The target is a plasmid stabilization protein from unclassified Desulfobacteraceae.

Target sequence: MRIEITKSAKKDLSDLEQTDRERILRAIFNFREHPETADIRKLKGKPVRWRLRVGVFRIIFEMNQEENIIYILSVRHRKEAYR

Starting nanobody, numbered sequentially along the chain: QVQLVETGGGLVQAGGSLRLSCAASGNTSSIFSMGWYRQAPGKQRELVAAIVKGGLKRYADSVQGRFTISRDNAKNAVYLQMNSLTPEDTAVYFCNAKVSPGRYSSRKIDYWGQGTQVTVSS

The predicted pose of the binder on its target:
């Protein structure tokens, strides 16, 4: 499984304090290595998007199951009021 | 609760192929992933392949390129196509389902089939 971090997601990560950025990057790596145990949920709407939960953060991503690729789109704080 | 029924094990010559099937029943809407683990005598149970909600797949390094996991969502079934088998693939193969108990819990609950023997003769 491959992970592609988009330019927008890279900017989101660069805006975080170092400890939060490191925690999120570690969680993304663990998701790549062990997707069967990851804390992911499908989001409503189109295009189909998912979120990976990491503490107070939500990592928004899309997946291409045919190519087994994940595109990391953004990093959001849980204060966005959904679900 | 989830119940898992495995089929397709047996005896096969080295270089041969075998296809395992696993059907899930019960509360299948909460299944997060399905997959296969195996346990050879004297060894710990190890992941062989998994397919996650959304269609992402994971393979153990030792089976990459030889084994293929697939899913039939309408039947809540998962399949393992095993090609180029070697005696080192001999093990009991267990179907696994990981269930997410709630939307606020990261913990998964494991359900296991009874296991099916795969024996690869040289």
């Amino acid at each position: 499984m491959r992970i592609e971090i988009t330019k927008s997601a890279k900017k989101d990560l660069s805006d975080l304090e170092q400890t939060d950025r490191e925690r999120i990057l570690r969680a993304i790596f663990n998701f790549r290595e062990h997707p069967e145990t990851a804390d992911i949920r499908k989001l409503k709407g189109k295009p189909v998007r998912w979120r990976l939960r990491v503490g107070v953060f939500r990592i928004i991503f899309e997946m291409n199951q045919e190519e087994n690729i994940i595109y990391i789109l953004s990093v959001r704080h849980r204060k966005e009021a959904y679900r | 609760q989830v119940q898992l029924v495995e089929t397709g094990g047996g005896l096969v010559q080295a270089g041969g192929s075998l296809r395992l099937s696993c059907a899930a029943s019960g509360n299948t809407s909460s299944i997060f992933s399905m997959g296969w683990y195996r346990q050879a005598p004297g060894k710990q149970r190890e992941l062989v392949a998994a397919i996650v909600k959304g269609g992402l797949k994971r393979y153990a390094d030792s089976v990459q390129g030889r084994f293929t996991i697939s899913r039939d969502n309408a039947k809540n079934a998962v399949y393992l196509q095993m090609n180029s088998l070697t005696p080192e693939d001999t093990a009991v193969y267990f179907c696994n389902a990981k269930v997410s108990p709630g939307r606020y819990s990261s913990r998964k609950i494991d359900y296991w089939g009874q296991g099916t023997q795969v024996t690869v003769s040289s």

Every structure and binding effect described here is a computational prediction, not a measurement.

Is complex formation favoured or disfavoured by F32Y? In the binder's CDR1, F32 rests against target E36 and I40.

Result: Disfavoured, by prediction. The mutant cannot be placed reliably on the target, so no contacts explain the cost of the added hydroxyl. The starting design remains the parent sequence.

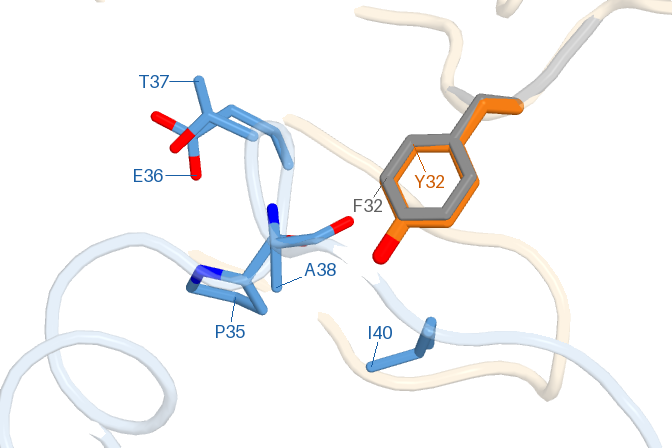
F32Y laid onto the earlier pose near target P35, E36 and I40, with the old side chain gray, the new one orange and target residues blue. Each close-up shows one of several predicted models, with close polar atoms joined by dashes; the text goes by what most predictions agree on, which may be fewer bonds.

Would you expect K53E+R58N to destabilise the complex? In CDR2, K53 grazes target I40 and W50. Binder R58 lies against target E33 and P35, hydrogen-bonds to the E33 backbone and H34, and forms a salt bridge with E36.

Result: No, the complex is predicted to be stabilised. E53 settles against target W50, while N58 keeps the E33 backbone bond and hydrogen-bonds to E36, which binder A50 now meets too. The shorter side chains may allow a closer fit, though neither is tested alone. Both enter the parent sequence.

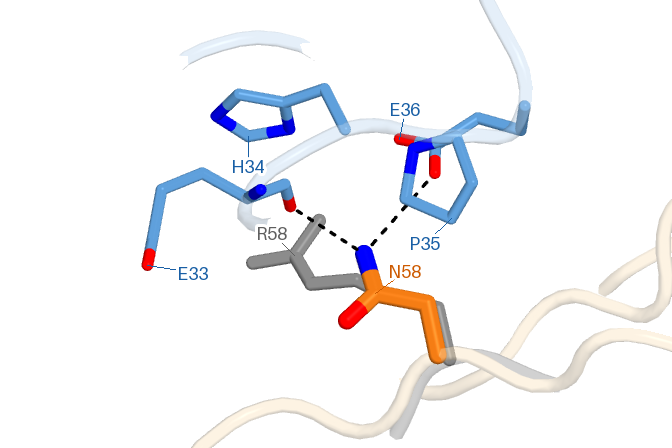
R58N beside target E33, H34, P35 and E36.

What is the binding outcome of F32Y+S100F+R103E? Binder F32 contacts target E36 and I40; in CDR3, S100 has no stable partner and R103 only brushes target R41.

Result: A predicted improvement. Y32 hydrogen-bonds to the target's P35 backbone and nestles among P35, E36, I40 and W50. F100 also meets W50, E103 skims target K44, and binder E53 gains a salt bridge with target K42. Since F32Y alone fared worse, tyrosine may need suitable neighbours around W50 to be useful. All three replacements are carried forward.

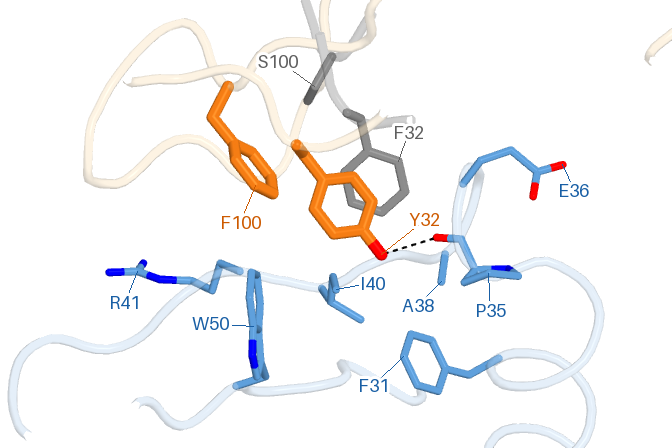
F32Y+S100F with target residues including P35, E36, I40 and W50.

Does P101V represent an improvement in binding? This CDR3 proline makes no lasting contact with the target.

Result: Yes, a computed improvement. Valine makes no lasting contact either, so the interface does not explain the gain. Removing proline's backbone constraint may help the loop position the adjacent F100. V101 joins the parent sequence.

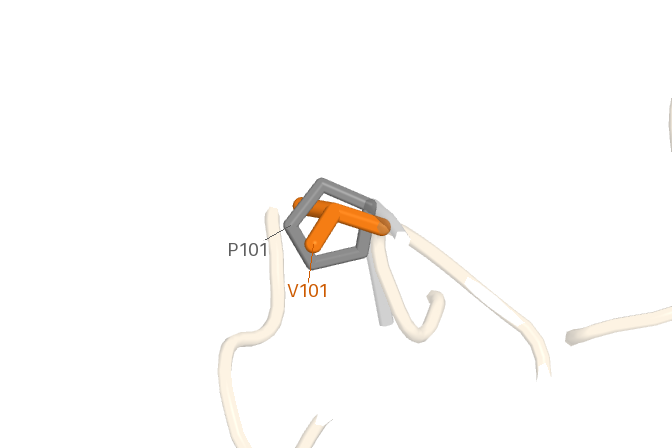
P101V, with no target residue near enough to draw.

Should you worry that L56F+F100R+Y104Q might wreck binding? Binder L56 sits among target M1, F31, R32, P35, M63 and I70, and F100 leans on target W50. Binder Y104 lies along target L43 and K44, its backbone hydrogen-bonded to R41.

Result: Yes, binding is predicted to worsen sharply. The pose shifts, with F56 still in the hydrophobic patch. R100 leaves W50 and bonds to the target's I40 backbone, close to the like charge of R41, while Q104 makes only faint contacts. Lost aromatic packing and charge repulsion are plausible causes, but their shares cannot be separated.

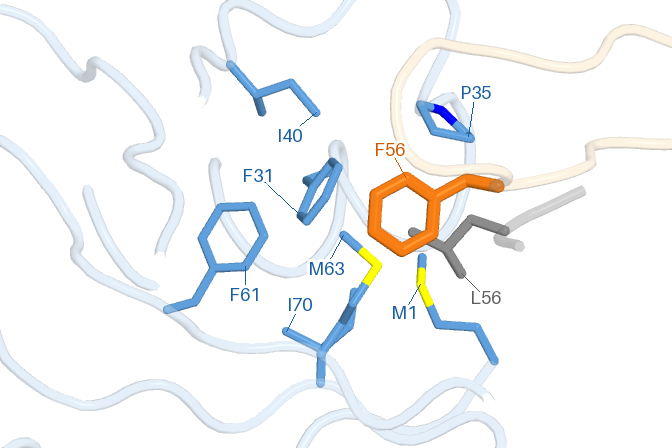
L56F among target M1, F31, P35, I40, F61, M63 and I70.

Does G54A+S105K+S106G favour or disfavour complex formation? All three binder residues touch the target lightly: G54 at M1, M63 and Q65, both serines at I40 and R41, and S106 also at D39.

Result: Formation is strongly disfavoured in the model. A54 presses on target W50 and its backbone bonds to Q65, while K105 and G106 remain peripheral. The binder shifts, and its Y32 loses target P35 and I40. There may be no room for a methyl at position 54, although the CDR3 replacements could also contribute.

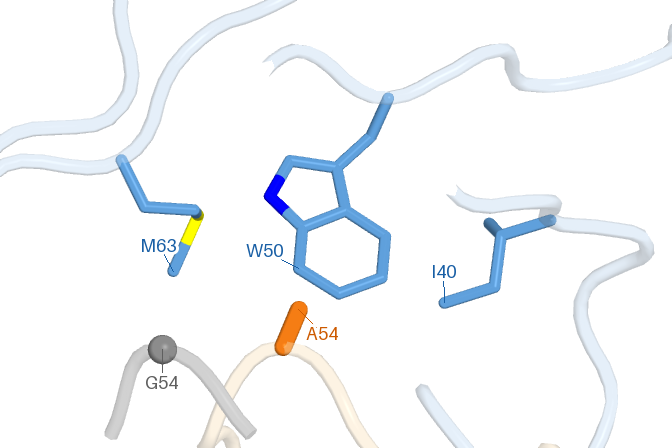
G54A near target I40, W50 and M63.

Is K57T likely to destabilise the complex? Binder K57, in CDR2, makes only glancing contact with target R32.

Result: No, predicted stability stays about the same. Threonine just brushes target R32 and P35, suggesting that neither side chain contributes much. The parent sequence keeps K57.

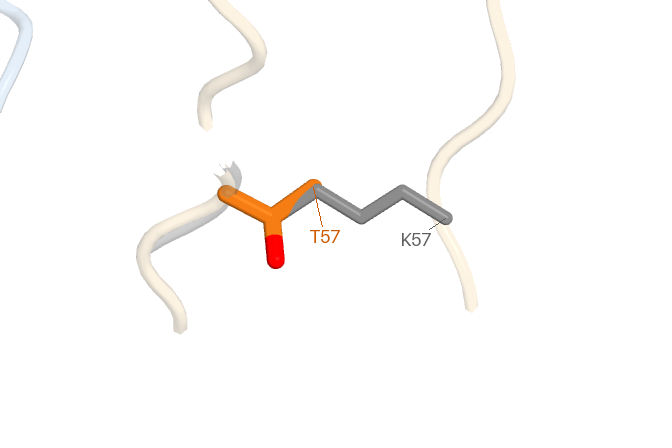
K57T, with no target residue within drawing distance.

What happens to binding with G55H? Binder G55 lies at the fringe of target M1 and Q65.

Result: A large predicted reduction. Histidine fits against both and hydrogen-bonds to Q65, while binder L56 loses target R32. Extra contacts need not make a better design: this part of CDR2 may depend on a backbone shape that glycine adopts most easily.

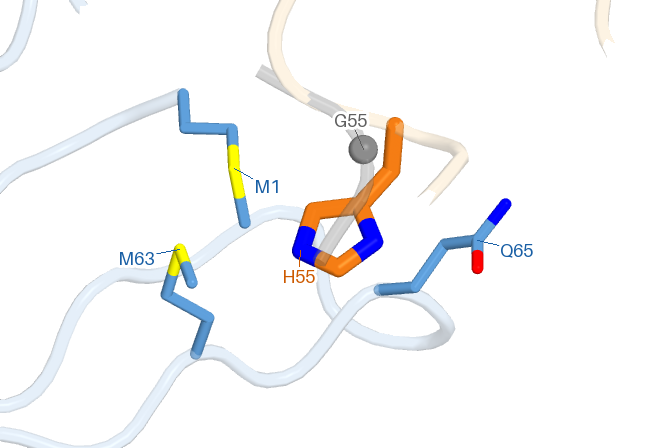
G55H beside target M1, M63 and Q65.

Is the S30N mutant an improvement on the parent sequence? Binder S30, in CDR1, has no persistent target contact.

Result: Yes, binding is predicted to improve. Asparagine has no persistent contact either, so any explanation, such as an effect on the shape of CDR1, is conjecture. N30 is kept.

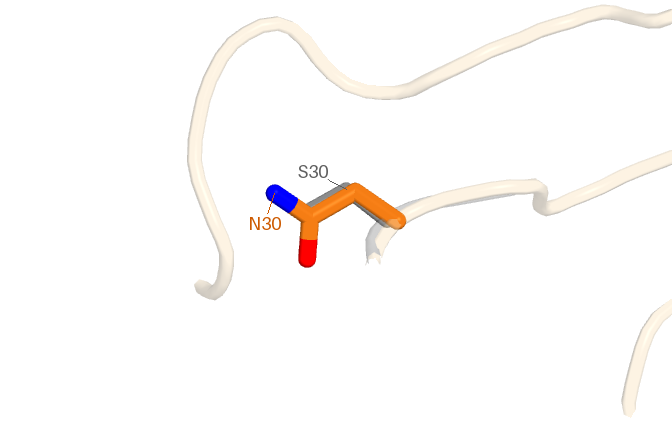
S30N, with no target residue close enough to show.

Is there reason to fear for binding with S33T+E53T? Binder S33 touches target E36, and E53 pairs with target K42 while resting on W50.

Result: Yes, binding is predicted to be far worse. T33 still touches E36, but binder Y32, A50 and V52 all lose it. T53 gives up both K42 and W50, and a new salt bridge from binder E103 to K42 does not appear to compensate. Either the lost carboxylate at 53 or the extra branch at 33 could be responsible.

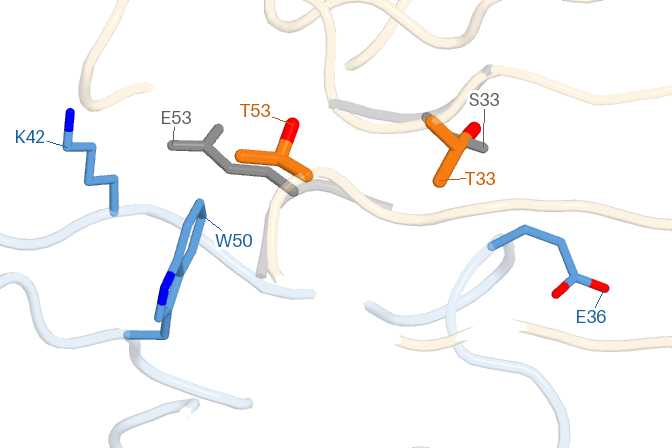
S33T+E53T with target E36, K42 and W50.

Is complex formation favoured or disfavoured by Y32N+S33F+G54A? Binder Y32 bonds to the target's P35 backbone and also contacts E36, I40 and W50. Binder S33 meets target E36, and G54 skims target M1, M63 and Q65.

Result: Heavily disfavoured, by prediction. N32 retains only I40, F33 stays on E36, and A54 again meets W50 in a shifted pose. The salt bridge to target K42 disappears. Losing the tyrosine ring while enlarging two small residues probably spoils the fit.

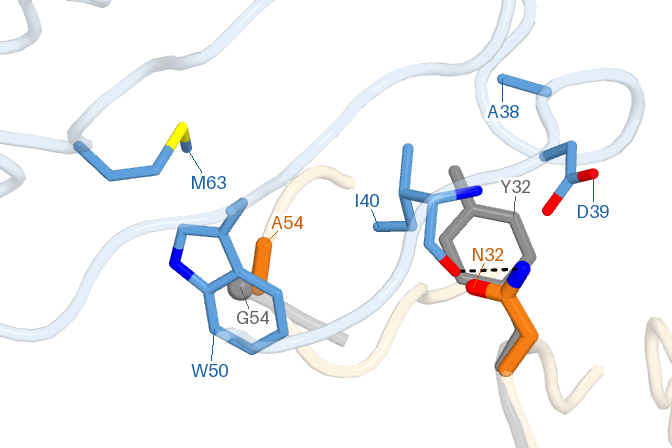
Y32N+G54A near target I40, W50 and M63, with the old binder laid onto the new pose.

Would you expect Y32T+Y104L+S106T to destabilise the complex? Binder Y32 spans target P35, E36, I40 and W50. Binder Y104 follows target R41 through K44, and S106 grazes target D39 through R41.

Result: Yes, the modelled complex is destabilised. As the pose shifts, T32 scarcely reaches target A38 and I40, L104 moves to target R78, and T106 meets target R53. These new contacts apparently cannot replace the broad surfaces of two tyrosines.

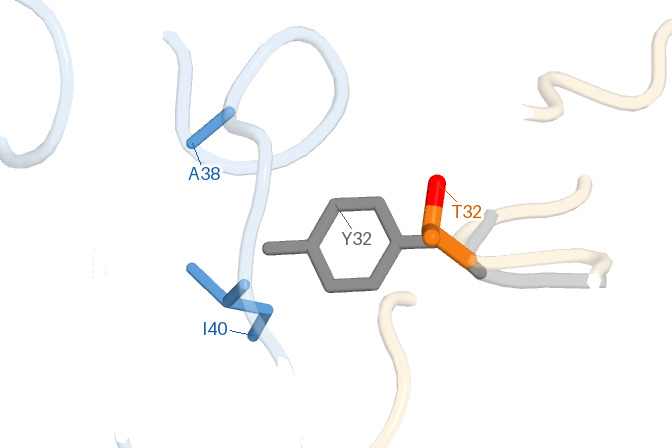
Y32T near target A38 and I40, with the old binder laid onto the new pose.

What is the binding outcome of S33K+V52L? Both binder residues sit against target E36, and V52 also touches P35.

Result: A steep predicted reduction. No dependable pose emerges, so the new contacts are unknown. Lysine beside a glutamate looks attractive, but both replacements add bulk where space may be short.

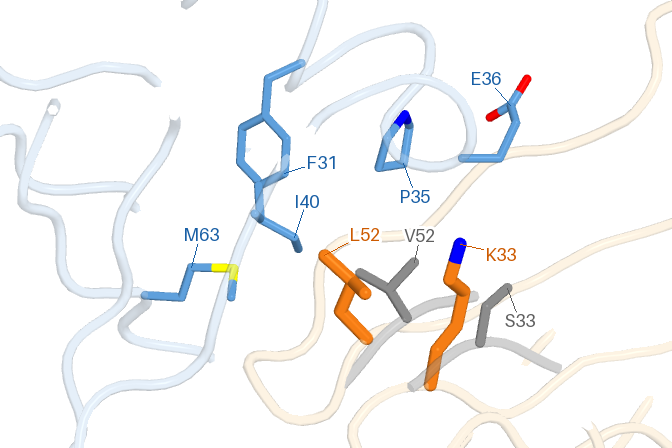
S33K+V52L with target F31, P35, E36, I40 and M63.

Does G55S improve binding? The binder's glycine has only marginal contact with target M1 and Q65.

Result: No, a predicted regression. Serine rests on Q65, and binder E53 gains a backbone bond to Q65 but loses its salt bridge with target K42. The penalty is milder than with histidine, consistent with a turn that prefers glycine and tolerates larger side chains less well.

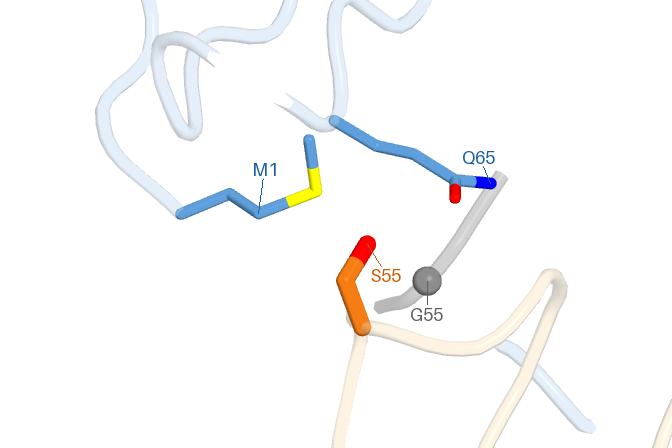
G55S beside target M1 and Q65.

Should you be concerned that Y32K+N58I+F100D might ruin binding? Binder Y32 and F100 both contact target W50, with Y32 also holding P35, E36 and I40. Binder N58 hydrogen-bonds to target H34, E36 and the E33 backbone.

Result: Yes, computed binding is much worse. The binder adopts a different pose, in which K32 and D100 have no stable partners and I58 only rests on target P35. Charged groups probably suit the nonpolar surface around W50 poorly, and isoleucine's side chain cannot form asparagine's hydrogen bonds.

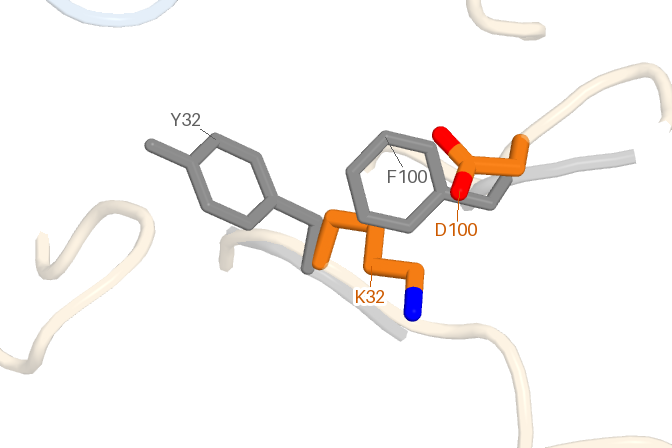
Y32K+F100D, with the old binder laid onto the new pose and no target residue near enough to draw.

Does Y32I favour or disfavour complex formation? The binder's tyrosine bonds to the target's P35 backbone and fills the space beside E36, I40 and W50.

Result: Formation is predicted to be strongly disfavoured. Isoleucine hardly reaches I40. Binder F100 also loses target W50, and Y104 loses its backbone bond to target R41. This lone replacement suggests that hydrophobicity is not enough: in this parent sequence, tyrosine's reach and hydroxyl seem to support the CDR3 contacts too.

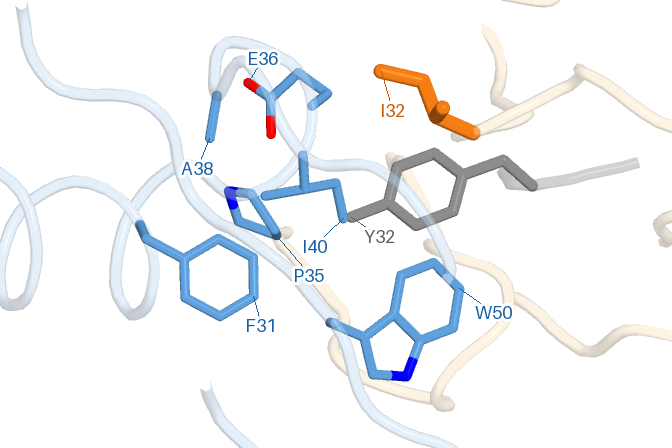
Y32I among target residues including P35, E36, I40 and W50.

Would F100N destabilise the complex? The binder's phenylalanine lies against target W50.

Result: Yes, it is predicted to. Like the original serine, asparagine finds no steady partner, and binder K108 moves its hydrogen bond from the backbone of target A38 to that of I40. A small polar side chain probably cannot cover the tryptophan as a ring does.

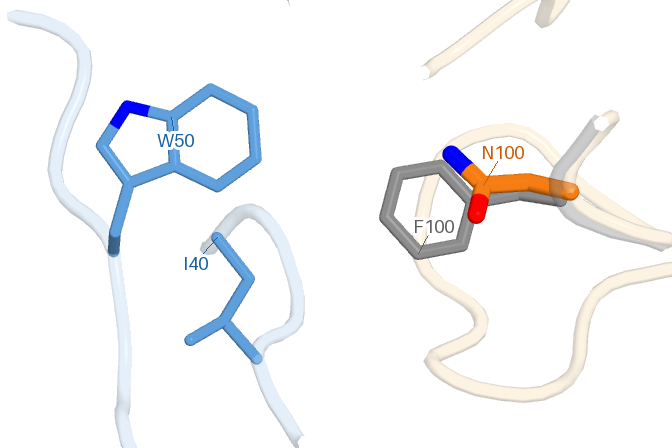
F100N near target I40 and W50.

How does binding fare with Y32D+L56F? Binder Y32 engages target P35, E36, I40 and W50, while L56 occupies the patch around target M1, F31, M63 and I70.

Result: A large computed reduction, with a pose too uncertain to read contacts from. Aspartate removes the ring and may repel target E36. Phenylalanine may crowd its patch, but L56F is never tested alone.

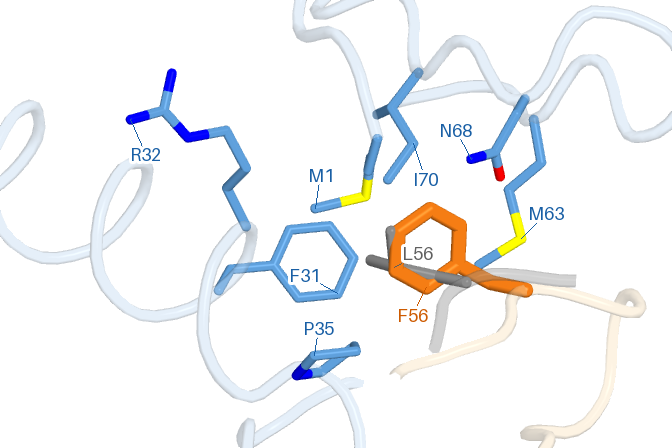
L56F with target residues including M1, F31, P35, M63 and I70.

The best design overall carries S30N+F32Y+K53E+R58N+S100F+P101V+R103E. It is predicted to bind far better than the starting nanobody, with a confidently modelled interface.

Final sequence: QVQLVETGGGLVQAGGSLRLSCAASGNTSNIYSMGWYRQAPGKQRELVAAIVEGGLKNYADSVQGRFTISRDNAKNAVYLQMNSLTPEDTAVYFCNAKVFVGEYSSRKIDYWGQGTQVTVSS

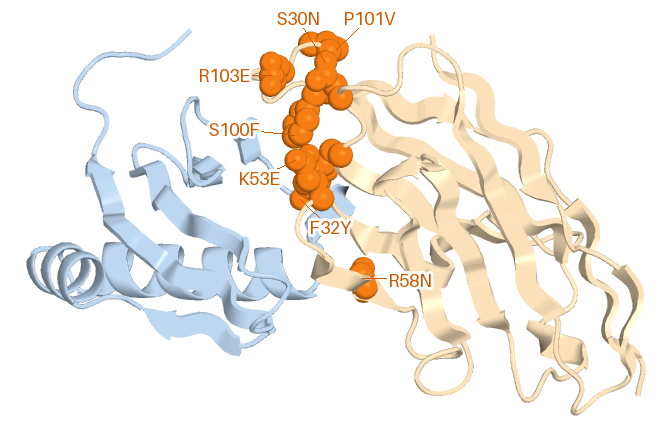
The whole final complex, with the target pale blue, the binder pale orange and side chains that differ from the start as orange spheres.

What does this target want from a binder? The predictions favour aromatic side chains around target W50: phenylalanine at binder position 100 and tyrosine at 32, which also covers target I40 and bonds to the P35 backbone. That tyrosine appears to depend on its setting, since it fares worse when added alone to the starting design. Glutamate at binder 53 completes the group, touching W50 and pairing with target K42.

Around this core, the favoured design has leucine at 56 in the target's hydrophobic M1, F31, M63 and I70 patch, asparagine at 58 bonding to target E33, H34 and E36, and tyrosine at 104 along target R41 through K44. Compact binder residues S33, A50 and V52 join K98 against target E36, and binder K108 bonds to the target's A38 backbone. The predictions also favour binder N30 and V101, for reasons the contacts do not reveal.

They argue most directly against replacing binder G55 or removing the rings at 32 and 100. With less certainty, because the replacements come in groups, they also discourage added bulk at binder 33, 52, 54 and 56, charges at 32 and 100, and the loss of E53 or Y104.